Designing a minibinder against a bacterial SAM-dependent methyltransferase

A tryptophan on a helix is the landmark of this site on the target, a bacterial SAM-dependent methyltransferase. The site runs from that helix across a strand to a loop bearing both acidic and basic side chains. Every structure and outcome here is a computed estimate, presumably reasonable but not measured.

Target sequence: MGKPKSKDKSKSKLKTSKKSQHTQAETADKYRCYQLSVQEPEHEAEFFDDVYQQEYDRKPVTLREDFCGTHAVCCEWVKLDDDKTALGVDLDPECVEWGIANNQSELTDEQRTRITLELDDVRTVSKQKYDILAAQNFSFWLFKTRKELLEYLKIAHKNLGKEGMMVMDMMGGGECYVPQEEERDIDGKFTYVWEQHSYNPITHDASFYIHFRFKDGSEIHRAFEYHWRFWSIPEVRELLEEAGFSKTEVFWEGEDEDGEGDDNWETTEEAYPDPSWICYITAYK

Starting binder sequence: DFDEEILRLLMQLGRALRRDDPAARDIARRLVEAIRRAGGPFFVAHSEALRNAIDDSDDDDDDDFSSLRFFYQYFLFEFFLFLYERREER

The 90-residue binder meets the target mainly through helices 1 and 4. Helix 1 faces the end of the strand and the loop, from target Glu118 to Lys127, while helix 4 lies along the strand and the helix carrying target Trp98.

1. What happens when p.Arg18Lys and p.Gln73Arg are made together? The variant scores far below the starting design, which remains the running best. Originally, binder Arg18 in helix 1 forms salt bridges with target Glu118 and Asp120, while binder Gln73 in helix 4 rests on target Thr116 and hydrogen-bonds to the Leu117 backbone. The variant cannot be placed reliably on the target, and neither mutation can be blamed alone.

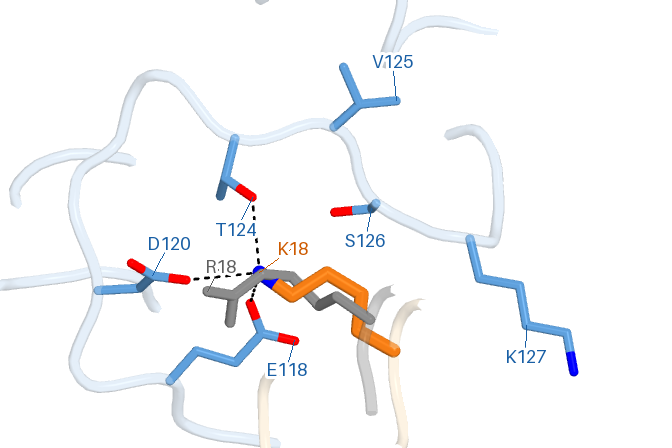
Binder p.Arg18Lys beside target Glu118, Asp120 and Thr124, with the old side chain gray, the new one orange and target residues blue. Only one of the repeated predictions is pictured each time, with dashes for its possible hydrogen bonds; the discussion ignores those that don't recur across predictions.

2. How does p.Phe77Tyr fare in helix 4? It is predicted to be advantageous and enters the running best. The phenylalanine lies against target Ile100 and Arg112, and tyrosine keeps those contacts while also reaching Gln104. Its hydroxyl plausibly suits the polar rim of this patch. Nearby, binder Tyr72 gains a hydrogen bond to the backbone of target Leu117.

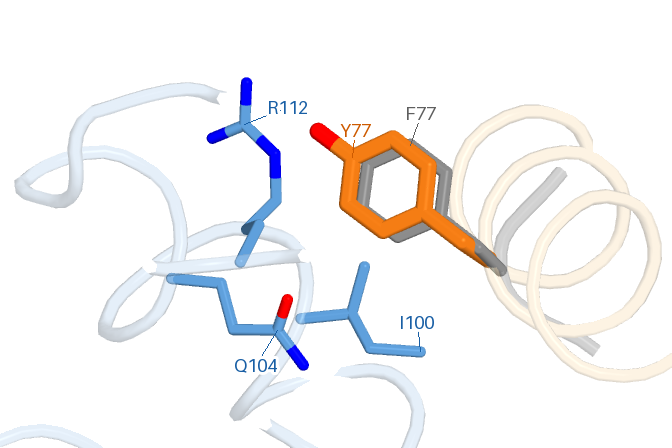
Binder p.Phe77Tyr with target Ile100, Gln104 and Arg112.

3. What does p.Arg18Asp do? This mutation is predicted to be severely damaging and is dropped. Binder Arg18 touches target Thr124 and Ser126 and pairs with the acidic Glu118 and Asp120. With aspartate, no dependable binding arrangement emerges, probably because a short, negative side chain loses the salt bridges and repels the former partners.

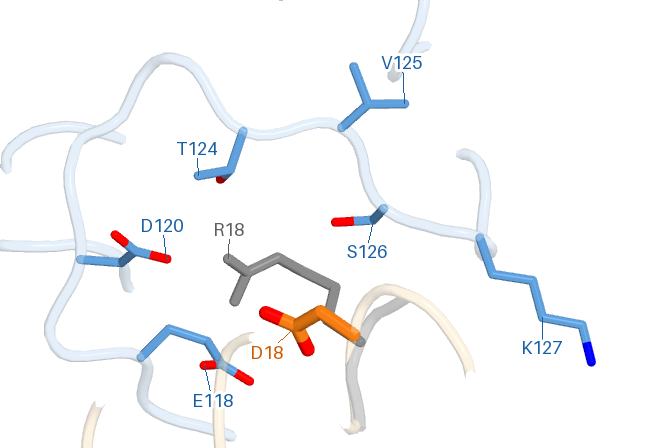
Binder p.Arg18Asp, laid onto the earlier design's pose, near target Glu118 and Asp120.

4. Does p.Leu76Met change anything in helix 4? Yes, it scores above the running best and is kept. Both side chains lie against target Leu117, so the visible difference is at binder Gln73, which leaves target Thr116 and Leu117 to hydrogen-bond with the backbones of Thr113 and Ile115. Flexible, unbranched methionine may let the helix settle differently along the strand.

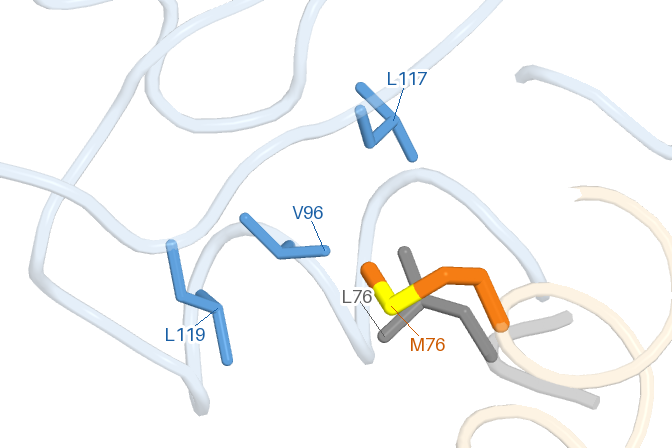
Binder p.Leu76Met among target Val96, Leu117 and Leu119.

5. What comes of p.Glu89Leu, at the end of helix 4? It is predicted to be tolerated, scoring about level with the running best, and is not adopted. Neither side chain makes lasting contact with the target, which may be why removing the charge matters little. Binder Gln73 trades its packing against target Thr113 for a hydrogen bond to Thr116.

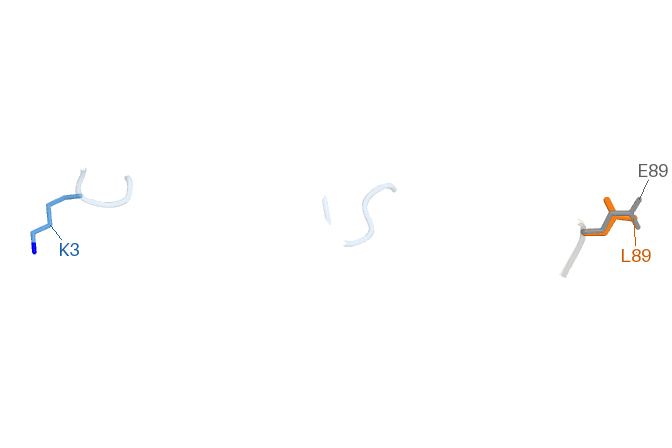
Binder p.Glu89Leu with target Lys3.

6. How does the design respond to p.Tyr84Pro? It scores far below the running best, so tyrosine stays. Binder Tyr84, in helix 4, covers target Glu97, Trp98 and Ala101, and hydrogen-bonds to Asn102 and, through its backbone, to Glu97. The proline variant has no trustworthy docked position. Losing the aromatic side chain could explain this, as could proline's tendency to disrupt helices.

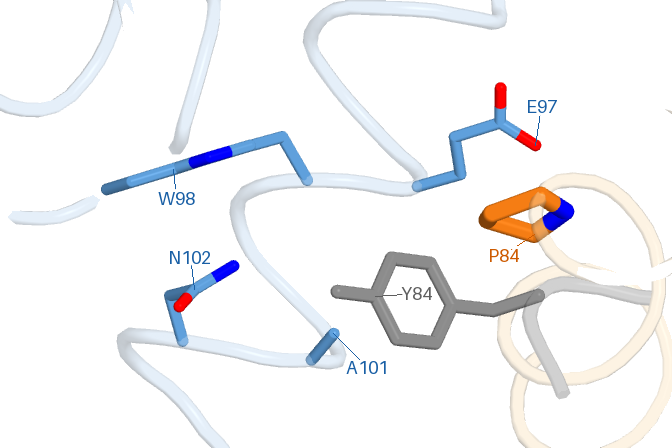
Binder p.Tyr84Pro facing target Glu97, Trp98, Ala101 and Asn102.

7. What is the effect of p.Arg19Ile in helix 1? The mutation is predicted to be advantageous and is carried forward. Arginine only grazes target Thr124 and Lys127, and isoleucine is just as lightly engaged with Val125 and Lys127. Removing a positive charge near that lysine may help. Elsewhere, binder Leu7 comes to rest on target Leu119, and binder Gln73 shifts as it does in trial 5.

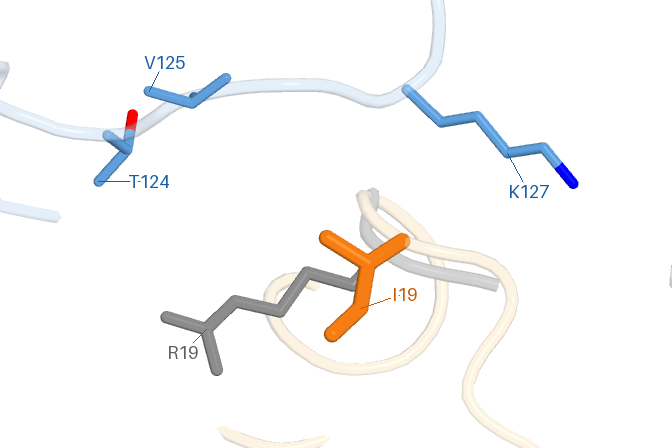
Binder p.Arg19Ile beside target Thr124, Val125 and Lys127.

8. Where does p.Tyr84Leu leave the design? It scores far below the running best and is discarded. Leucine has neither the ring that meets target Trp98 and Ala101 nor a hydroxyl to offer Asn102, and the variant's placement is uncertain. Since leucine is comfortable in helices, the simplest reading of both mutations here is that the tyrosine side chain itself matters.

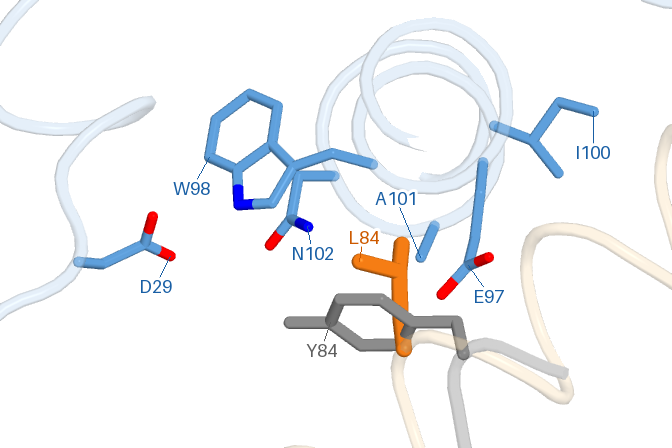
Binder p.Tyr84Leu, superimposed on the earlier design's pose, with target Glu97, Trp98, Ala101 and Asn102.

9. What about p.Ile19Val? Valine is predicted to be tolerated, with no clear gain, so the running best retains isoleucine. Both residues merely brush target Val125 and Lys127. This fits the idea that losing arginine counts for more here than the exact size of its nonpolar replacement.

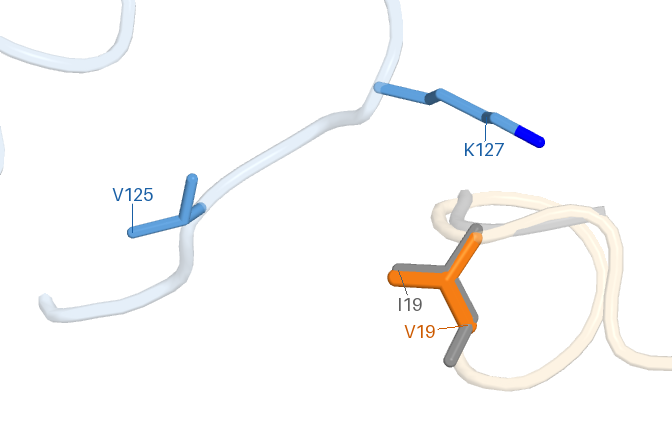
Binder p.Ile19Val next to target Val125 and Lys127.

10. How does p.Tyr77Glu compare? It scores far below the running best and is set aside. Where tyrosine spans target Ile100, Gln104 and Arg112, glutamate touches only Ile100 and forms no salt bridge with Arg112. Other contacts shift too, and binder Gln73 loses its hydrogen bond to target Thr116. The patch seems to prefer a broad ring to a complementary charge.

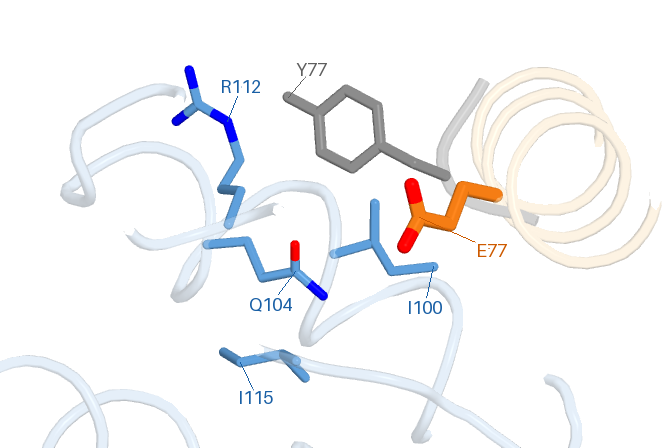
Binder p.Tyr77Glu with target Ile100, Gln104, Arg112 and Ile115.

11. What follows from combining p.Arg15Leu and p.Arg18Asp in helix 1? The pair is predicted to be highly damaging, and neither is kept. In the running best, both arginines form salt bridges with target Asp120, and binder Arg18 also pairs with target Glu118 and lies along the loop from Thr124 to Lys127. The variant yields no convincing complex. Because p.Arg18Asp alone has a similar result in trial 3, the effect of p.Arg15Leu is unresolved.

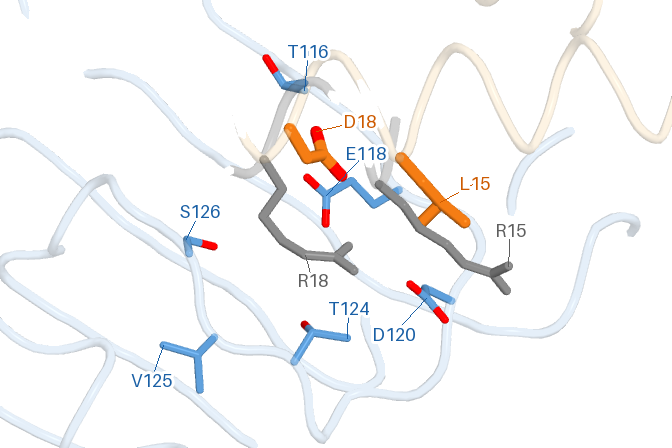
Binder p.Arg15Leu and p.Arg18Asp, laid onto the earlier design's pose, near target Glu118, Asp120 and Thr124.

12. What does p.Tyr77Thr bring? Threonine scores far below tyrosine, which stays in place. The short side chain only skims target Ile100 and Gln104 and no longer reaches Arg112. Binder Phe80 also loses target Pro93, although binder Leu83 picks up target Glu97. A hydroxyl apparently does little here without the ring's bulk and reach.

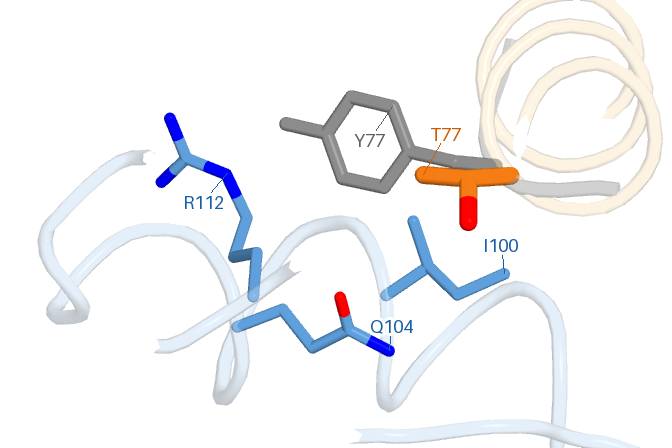
Binder p.Tyr77Thr beside target Ile100, Gln104 and Arg112.

13. How does p.Asp20Lys play out in the loop after helix 1? It is predicted to be strongly damaging, leaving the running best unchanged. Binder Asp20 forms a salt bridge with target Lys127. Its replacement still touches that residue, but now carries a like charge and probably repels it. The backbone hydrogen bond between binder Arg18 and target Lys127 also disappears, as does the contact of binder Leu7 with target Leu119.

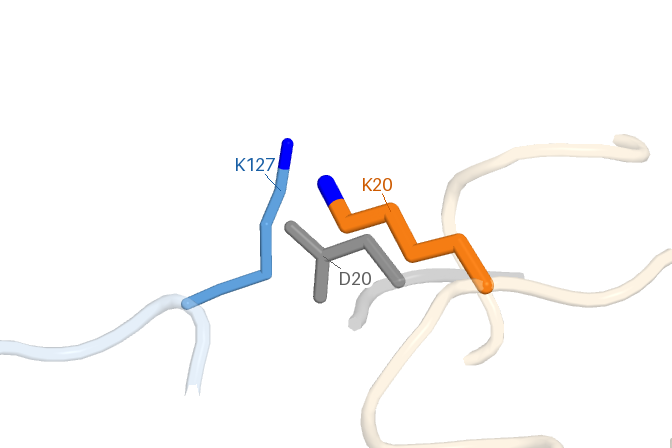
Binder p.Asp20Lys with target Lys127.

14. What results from p.Leu7Ile together with p.Arg90Gln? The variant scores above the running best and replaces it. In helix 1, binder Leu7 sits against target Leu119, which isoleucine hardly reaches. At the binder's C-terminus, neither arginine nor glutamine holds any consistent contact with the target. The contacts do not explain the gain, and neither mutation can be credited alone.

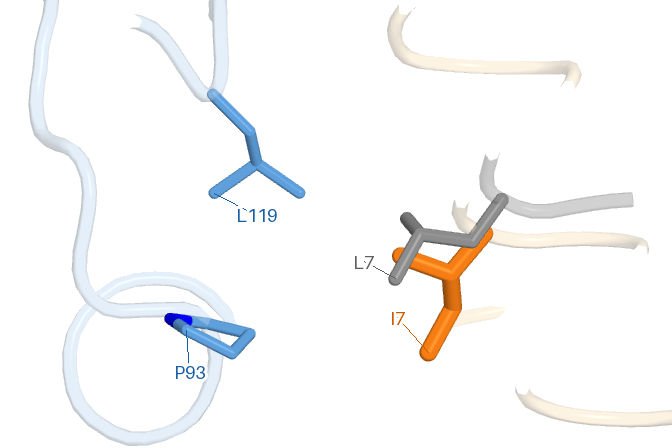
Binder p.Leu7Ile near target Pro93 and Leu119.

The overall best design carries p.Leu7Ile, p.Arg19Ile, p.Leu76Met, p.Phe77Tyr and p.Arg90Gln. It scores far above the start, and its interface is predicted with confidence.

Final binder sequence: DFDEEIIRLLMQLGRALRIDDPAARDIARRLVEAIRRAGGPFFVAHSEALRNAIDDSDDDDDDDFSSLRFFYQYFMYEFFLFLYERREEQ

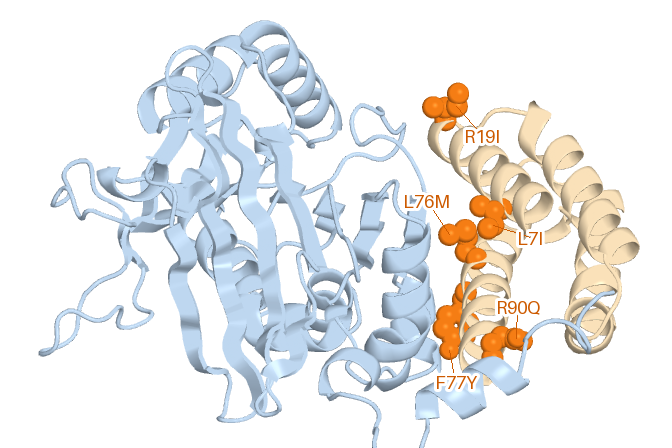
The whole final complex, with the target pale blue, the binder pale orange and side chains that differ from the start as orange spheres.

What, then, does this target want from a binder? Along the target's helix, the predictions favor aromatic rings with polar tips: binder Tyr77 against target Ile100, Gln104 and Arg112, and binder Tyr84 against target Trp98 and Asn102. Binder Phe80 and Leu81 add nonpolar packing and Arg87 pairs with target Glu97, though these positions are untested. Along the strand, methionine is favored over leucine at binder position 76, while binder Tyr72 and Gln73 supply hydrogen bonds to the target's backbone.

Around the target's loop, the predictions favor complementary charges: binder Arg18, accompanied by Arg15, at the acidic patch of target Glu118 and Asp120, and binder Asp20 opposite target Lys127. Isoleucine or valine suits binder position 19. The changes to avoid, by these predictions, are charge reversals at binder positions 18 and 20 and smaller, nonaromatic side chains at 77 and 84.